Designing a minibinder against a Methylobacterium 4-fold beta flower domain-containing protein

Target sequence: MIELFDREGREAAFCRDGHSVYLWDGTPAAYIDGDAVYAYSGRLIGWTRDGWISDEAGGRLLFEFDAVGGPEKPRRQTKTTAGPRGTKPAKGTPEPVSPRPAPSRAWSDRSFAELV

Starting binder sequence: SRERAEFVKELVKLVKEFKKEESEETHEAINEHMANYKDDDDENPHYAELNALQQRLKKFLRKWKRGEVRGTEEGQRELKDIIRDLERLLRKIQ

Predicted structure:
């Protein structure tokens, strides 16, 4: 299981199959196709690379414990049990991908939950 | 499918070149190849196996980027094992 942490070090999301992303409570949130990260509506949220999920501007949203680059990672908070996976909705038509932004060492000013 | 087989064949080639060179250029080539692969058939057992191997490779590439396994016997062994498992998968889907 991939565990994804926010800028406060809280468990924010998880992924069990490498392409379906759930909020920590088990709510279906996003899916990964190549490096592109989509909301289920088909809207492009951003990109994954080097253990980061980033927004379209390159601002960092979430990190895996071994993520490389990006801003300084906060201390991860005490682990809790991830919620049971909810039923995934149908995928909307994906937006055309834009060029990946240059790597950023900044956090996004948005949260992952706001963008799903 | 033919598309999945061609993707895996090229991935094996790129990982072998990276294993030999251990350079930033060959590292990036693997990441770019994986980044551009689109496959929406998550019901196929080969999809799941390929996805798991890609995740394993991505984890290794992060360790390498951090300098943890560059030029080490451990790193070379892991790359050998990943290549073996990718070649095994390729034979299953051909």
């Amino acid at each position: 299981m991939i565990e994804l942490f926010d800028r406060e070090g809280r468990e924010a999301a998880f992924c069990r199959d490498g392409h379906s992303v759930y909020l920590w409570d088990g709510t279906p949130a996003a899916y990964i196709d190549g490096d592109a990260v989509y909301a289920y509506s088909g809207r492009l949220i951003g990109w994954t690379r080097d253990g980061w999920i980033s927004d379209e501007a390159g601002g960092r949203l979430l990190f895996e414990f071994d993520a490389v680059g990006g801003p300084e990672k906060p201390r991860r908070q005490t682990k809790t049990t991830a919620g049971p996976r909810g039923t995934k909705p149908a995928k909307g038509t994906p937006e055309p991908v834009s060029p990946r932004p240059a790597p950023s060492r900044a956090w996004s000013d948005r949260s992952f939950a706001e963008l799903v | 499918s033919r598309e999945r087989a061609e993707f895996v064949k090229e991935l094996v080639k790129l990982v072998k070149e990276f294993k030999k060179e251990e350079s930033e250029e060959t590292h990036e080539a693997i990441n770019e190849h994986m980044a551009n692969y689109k496959d929406d058939d998550d019901e196929n057992p080969h999809y799941a196996e390929l996805n798991a191997l890609q995740q394993r490779l991505k984890k290794f590439l992060r360790k390498w980027k951090r300098g943890e396994v560059r030029g080490t016997e451990e790193g070379q062994r892991e790359l050998k094992d990943i290549i073996r498992d990718l070649e095994r998968l390729l034979r299953k889907i051909q």

The target is a 4-fold beta flower domain-containing protein from Methylobacterium, and the site is made mostly of its loops, with a few strand residues. The 94-residue starting binder meets it in three regions. On the binder's second helix, E28, N31 and E32 gather around target R49, with E32 also reaching target R100, while A35 rests against target D35. In the following binder loop, K38 touches target D33, and D42 lies by target H19 and K88. The binder's third helix runs past target D17, G18 and H19, then presents K59, R62, K65 and R66 to a patch formed by target D50, E64, D66 and V68.

All the structures and outcomes described here are computed predictions, and none has been checked by experiment. Each trial makes one replacement in the working design, the best binder up to that point, and is compared with it.

Trial 1. What happens with K38M, in the loop after the binder's second helix?

Result: Predicted binding is much weaker. The lysine lies against target D33 and hydrogen-bonds to its backbone, whereas the methionine variant cannot be placed reliably on the target. Methionine has a similar length but no charged, hydrogen-bonding tip, which may make it a poor partner for this acidic spot. K38 stays.

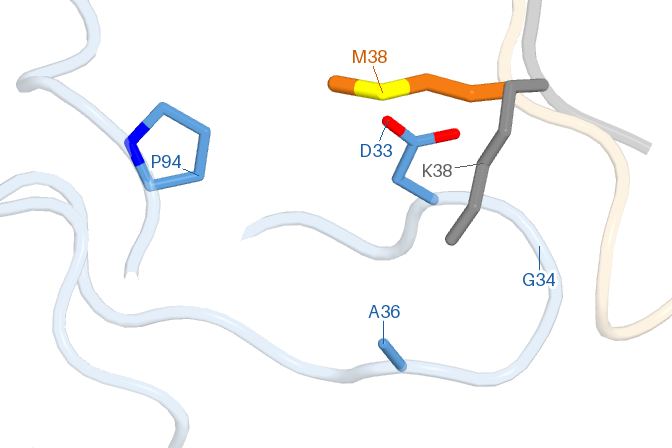
K38M beside target D33, G34 and A36, with the old side chain in gray, the new one in orange and target residues in blue. These views use one predicted model apiece and draw its polar contacts as dashes; some don't hold up in repeat predictions, and the text doesn't count them.

Trial 2. What does Y37F, which removes a hydroxyl in the same binder loop, do?

Result: It is predicted to boost binding, and F37 enters the working design. The tyrosine only grazes target D33 and G34, while the backbone of F37 hydrogen-bonds to that of G34. Other contacts shift: binder Y47 takes over from N51 in bonding to the backbone of target D17, and binder K38 loses its bond to the backbone of target D33. The benefit may come from a resettling of the loop, with the ring itself playing an indirect part.

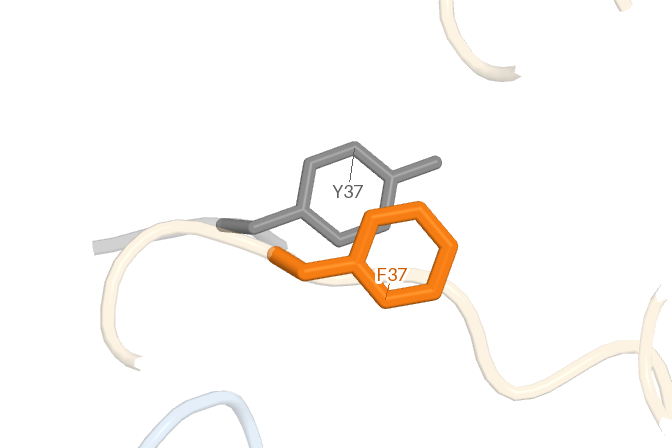
Y37F in the binder, with no target residue near enough to draw.

Trial 3. How does K59N, on the binder's third helix, fare?

Result: It brings a large predicted loss, so K59 is kept. The lysine forms salt bridges with target E64 and D66, but the shorter, neutral asparagine finds no lasting partner. New contacts elsewhere, including a salt bridge from binder K58 to target D35, do not compensate. This acidic patch appears to need a positive charge on a long side chain.

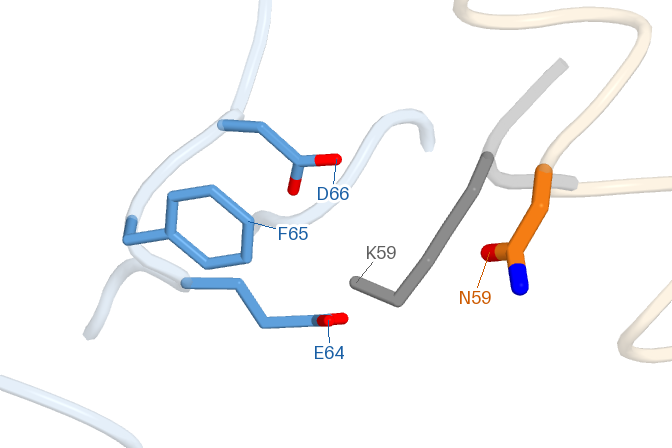
K59N with target E64, F65 and D66.

Trial 4. What follows from R62F, one turn further along that helix?

Result: Binding is predicted to diminish sharply. The arginine lies against target D50, D66 and V68 and makes salt bridges with E64 and D66. With phenylalanine, no dependable bound arrangement emerges. A hydrophobic ring might suit the valine, but it offers no charge to the surrounding carboxylates. The working design keeps R62.

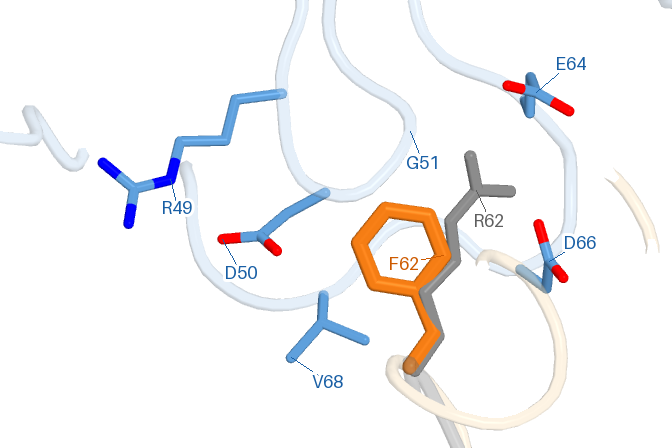
R62F, overlaid on the earlier pose, among target D50, E64, D66 and V68.

Trial 5. What if the same binder position takes lysine, R62K?

Result: Predicted binding is far weaker, and the replacement is dropped. Although the positive charge remains, the binder's placement becomes uncertain. Charge alone therefore seems insufficient: arginine's broad, flat guanidinium group can share hydrogen bonds between target E64 and D66 in a way that lysine's compact amine probably cannot.

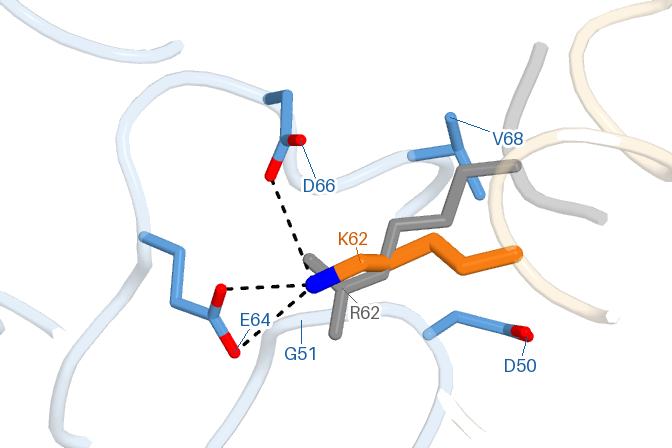
R62K with target D50, E64, D66 and V68.

Trial 6. How does the binder respond to R62Y?

Result: The predicted loss is large, and arginine stays. Tyrosine carries a hydroxyl that could hydrogen-bond to a carboxylate, yet the variant has no convincing fit to the target. A neutral hydroxyl on a rigid ring is apparently no substitute for the salt bridges to target E64 and D66.

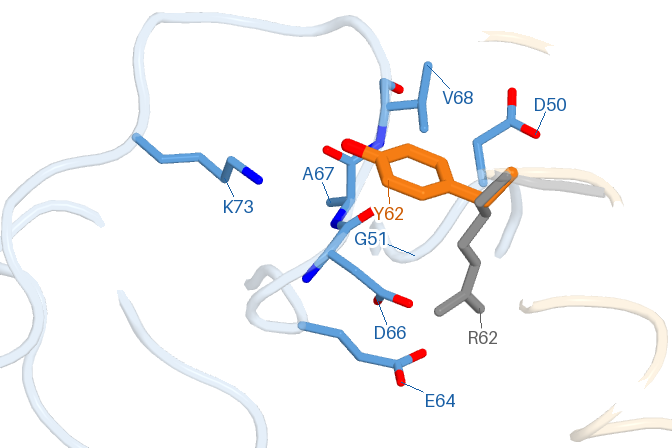
R62Y, overlaid on the earlier pose, near target D50, E64, D66, V68 and K73.

Trial 7. What is the effect of G75L, on the binder's fourth helix?

Result: It is predicted to diminish binding greatly, so G75 remains. Neither glycine nor leucine holds a contact with the target here, and binder N51 even regains its hydrogen bond to the backbone of target D17. The contacts do not explain the loss. One possibility is that leucine's bulk disturbs the packing of the binder's own helices.

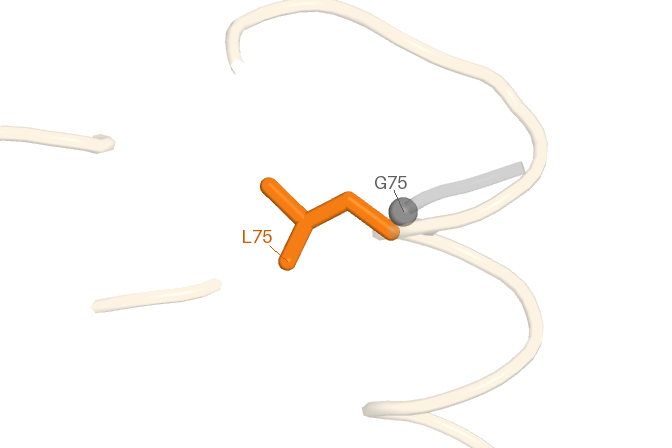
G75L in the binder, with no target residue within drawing range.

Trial 8. What comes of D42A, in the loop before the binder's third helix?

Result: Predicted binding is much weaker, and alanine is not adopted. The aspartate hydrogen-bonds to target H19 and pairs with target K88, though it also sits near the like charge of target D17. Alanine keeps none of these contacts, and the salt bridges from binder E32 to target R100 and from binder D40 to target K91 vanish too. Any relief from repulsion seems to be outweighed by the lost attractions.

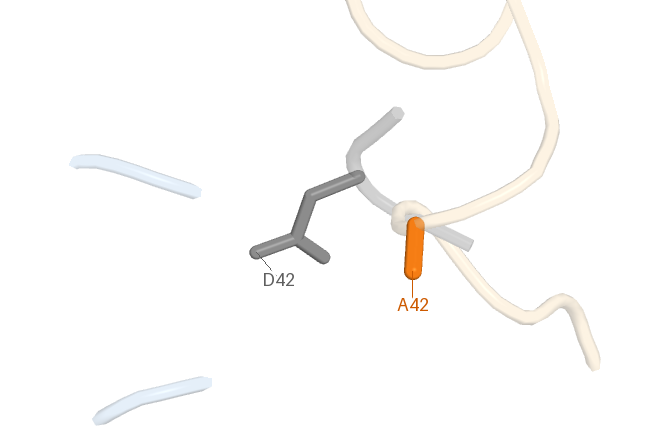
D42A, with the old binder overlaid on the new pose and no target residue close enough to draw.

Trial 9. What does E28R, on the binder's second helix, change?

Result: There is a large predicted loss, and E28 is retained. The glutamate forms a salt bridge with target R49, while the arginine variant has no well-defined position on the target. Reversing the charge would set one arginine against another, probably turning attraction into repulsion.

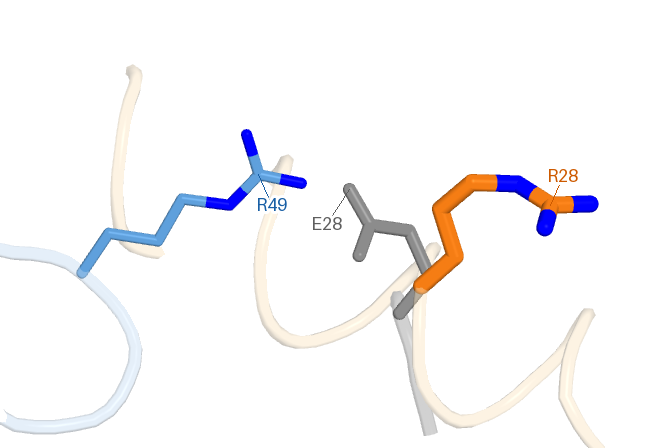
E28R with target R49.

Trial 10. How does E32P, a turn further along the second helix, turn out?

Result: Binding is predicted to be far weaker, so E32 stays. In the working design this glutamate pairs with target R100, and with proline the complex cannot be modelled with confidence. Proline removes the charge and also lacks the backbone hydrogen that a helix uses for bonding. Either change could be responsible.

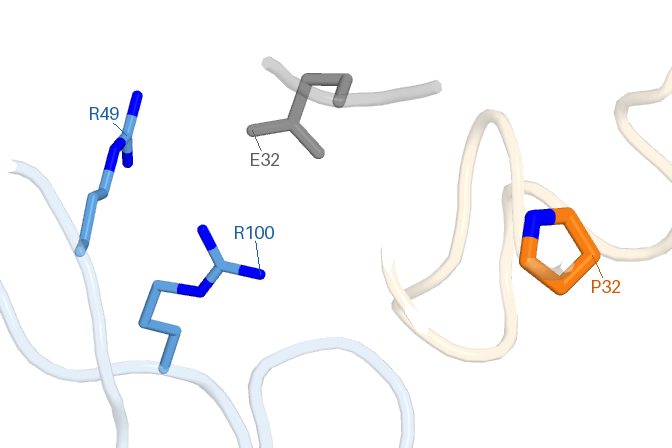
E32P, overlaid on the earlier pose, with target R49 and R100.

Trial 11. What happens with N51F, on the binder's third helix?

Result: This replacement is predicted to diminish binding greatly and is set aside. The asparagine only brushes target D17 and G18, and phenylalanine settles against both. However, binder E32 loses its salt bridge to target R100, F37 its backbone bond to target G34, and K38 its packing against target D33. The ring may make room for itself by nudging the binder away from its other partners.

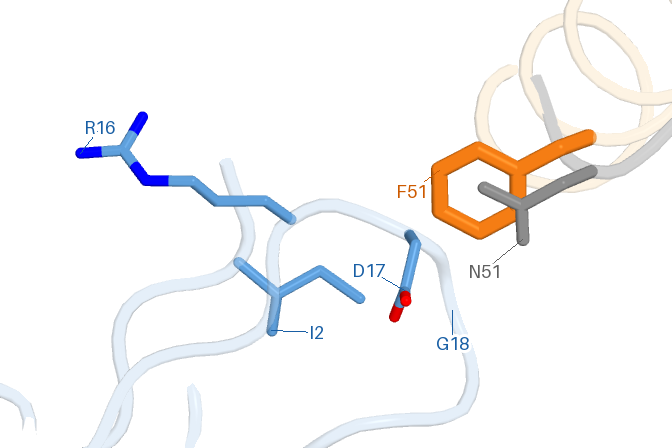
N51F beside target I2, R16, D17 and G18.

Trial 12. What does R62N, placing an amide on the binder's third helix, do?

Result: Predicted binding is much weaker, leaving R62 in place. No trustworthy bound structure is obtained. Asparagine can donate hydrogen bonds, but it is neutral and probably too short to span target E64 and D66 while lying against D50 and V68 as arginine does.

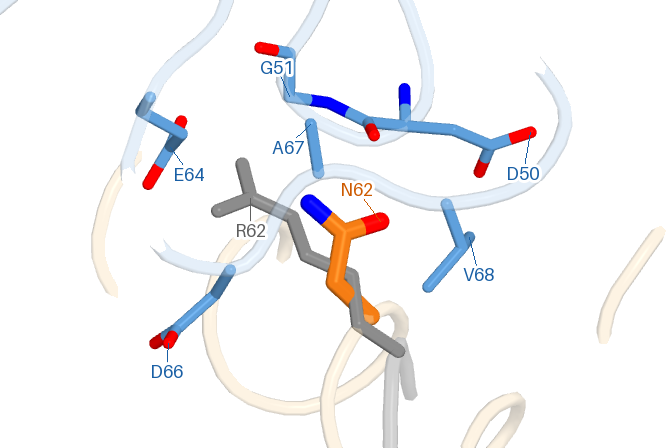
R62N with target D50, E64, D66 and V68.

Trial 13. How does A35N, near the end of the binder's second helix, fare?

Result: The outcome is a large predicted loss, and A35 is kept. Alanine sits directly against target D35, whereas the asparagine variant finds no reliable docking position. The two proteins approach closely here, so a larger polar side chain may simply lack room.

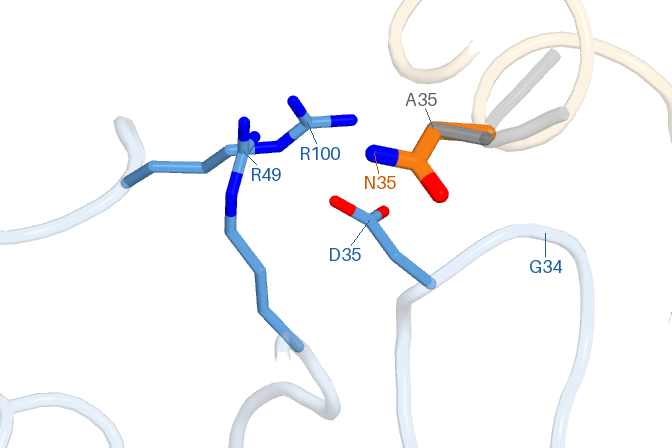
A35N near target G34, D35, R49 and R100.

Trial 14. What follows from D42E, which lengthens a binder loop side chain by one carbon?

Result: Predicted binding is stronger, and E42 joins F37 in the working design. Glutamate keeps the hydrogen bond to target H19 and the salt bridge to K88, adds packing against H19 and a salt bridge to K91, and is no longer close to target D17. The extra reach plausibly puts the charge in a better place. Elsewhere, binder K38 and D39 gain hydrogen bonds to target D33 and binder Q55 meets target G18, while the losses include the backbone bond from binder F37 to target G34.

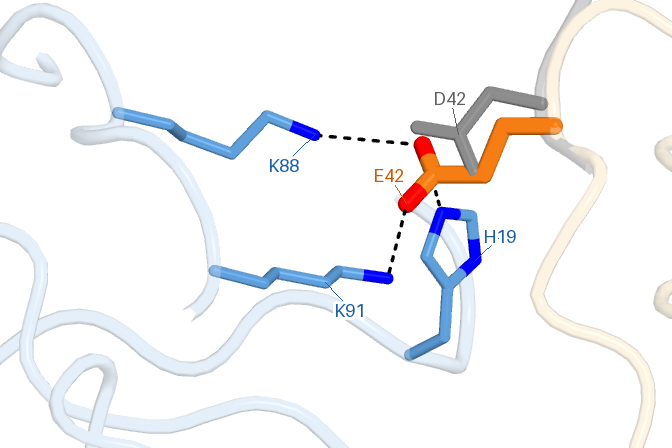
D42E, with the old binder overlaid on the new pose, beside target H19, K88 and K91.

Trial 15. What is the effect of Y47V, early in the binder's third helix?

Result: It is predicted to diminish binding sharply, so Y47 remains. The tyrosine rests against target H19, but valine makes no lasting contact with the target. Binder A35, K38 and D39 also lose their hydrogen bonds to target D35 or D33, and binder E42 comes near the like charge of target D17. The large ring may help hold this whole stretch in position.

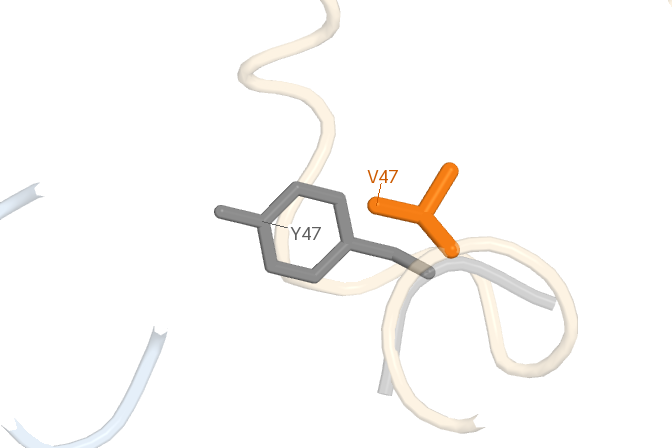
Y47V, with the old binder overlaid on the new pose and no target residue near enough to show.

Trial 16. What comes of E42H in the binder loop?

Result: Predicted binding is weaker, and E42 is retained. Histidine still lies against target H19, but gives up the hydrogen bond to it and the salt bridges to target K88 and K91. Contacts elsewhere are traded, with binder E32 regaining target R100 and binder R66 losing its salt bridge to target D66. Alongside the alanine and aspartate comparisons, this suggests that position 42 benefits from both negative charge and reach.

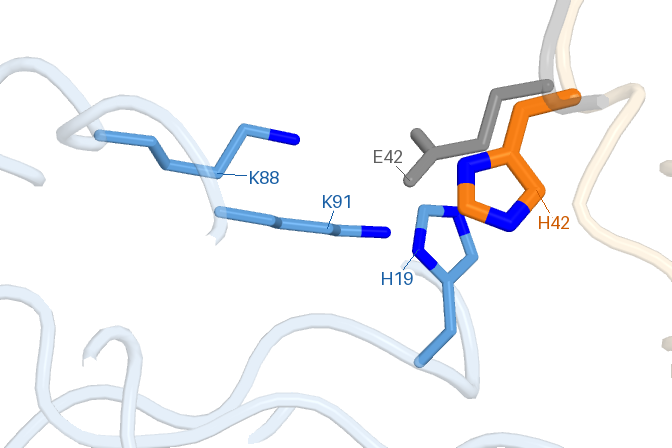
E42H with target H19, K88 and K91.

Trial 17. How does the binder respond to R62D on its third helix?

Result: A large predicted loss follows, and the working design is unchanged. The variant has no dependable placement on the target. Aspartate would put a short, negative side chain among target D50, E64 and D66, most likely exchanging arginine's salt bridges for repulsion.

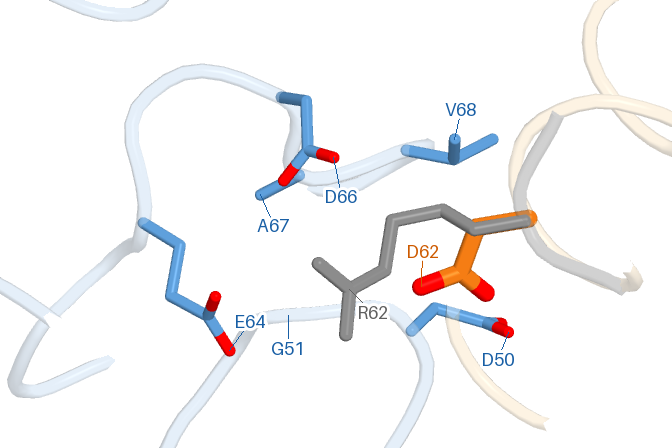
R62D, overlaid on the earlier pose, among target D50, E64, D66 and V68.

Trial 18. What happens with F37Y, which restores the starting residue in the binder loop?

Result: Predicted binding is essentially unchanged, and F37 stays. Both rings only skim target D33 and G34. The backbone bond that accompanies F37 in trial 2 is already absent once E42 is present, which may be why the hydroxyl now matters so little. The value of a replacement can depend on the sequence around it.

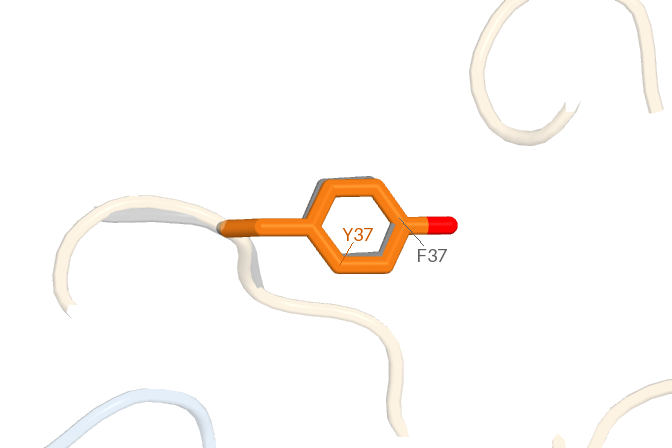
F37Y in the binder, with no target residue close enough to draw.

Trial 19. What does R62E, on the binder's third helix, do?

Result: Binding is predicted to be far weaker, so R62 is kept. Arginine's salt bridges to target E64 and D66 are no longer possible, and the bound arrangement becomes uncertain. Glutamate reaches further than aspartate, but presumably carries the same unwelcome charge into the acidic patch.

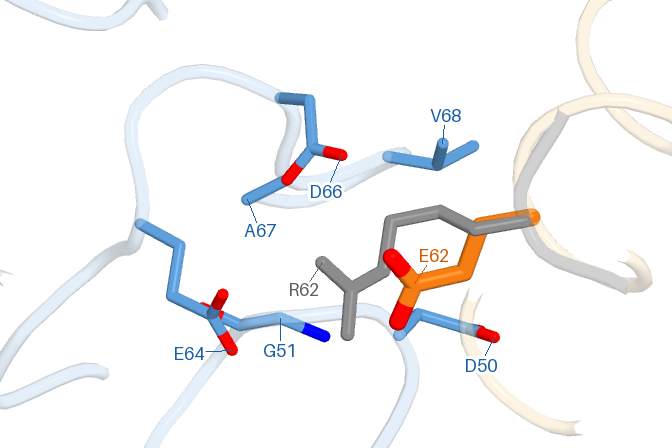
R62E, overlaid on the earlier pose, with target D50, E64, D66 and V68.

The best design overall carries Y37F and D42E. Its predicted binding is much stronger than that of the starting binder, and its interface is modelled with confidence.

Final binder sequence: SRERAEFVKELVKLVKEFKKEESEETHEAINEHMANFKDDDEENPHYAELNALQQRLKKFLRKWKRGEVRGTEEGQRELKDIIRDLERLLRKIQ

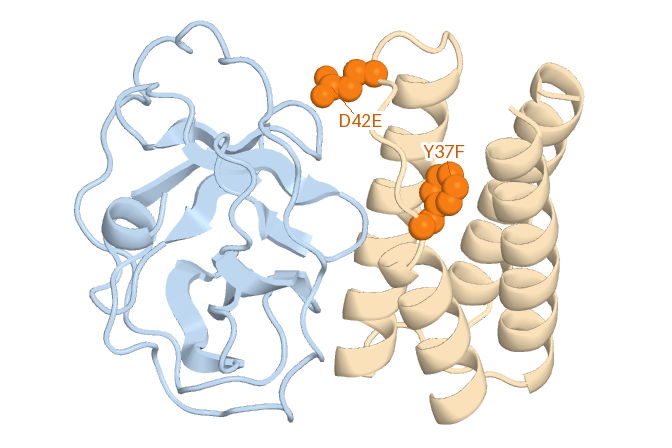
The whole final complex, with the target in pale blue, the binder in pale orange and the changed side chains F37 and E42 as orange spheres.

What does this target want from a binder? The predictions favor long, positive side chains facing target D50, E64 and D66. Binder position 62 calls for arginine, since lysine, asparagine, phenylalanine, tyrosine and both acids all bring large predicted losses. Lysine is favored over asparagine at binder position 59, and K65 and R66 complete this contact region, though neither is varied. Opposite the target's basic residues, the predictions favor acids: binder E28 and E32 by target R49, and glutamate at binder position 42, long enough to engage target H19, K88 and K91 together.

Between these charged regions, the predictions favor a binder with a small alanine at 35, lysine at 38 and a large aromatic tyrosine at 47, while position 37 accepts phenylalanine or tyrosine once E42 is present. They argue against removing or reversing the paired charges, putting proline at 32 in the second helix, and adding bulk at 35, 51 or 75, even where the larger side chain gains a contact or lies away from the target.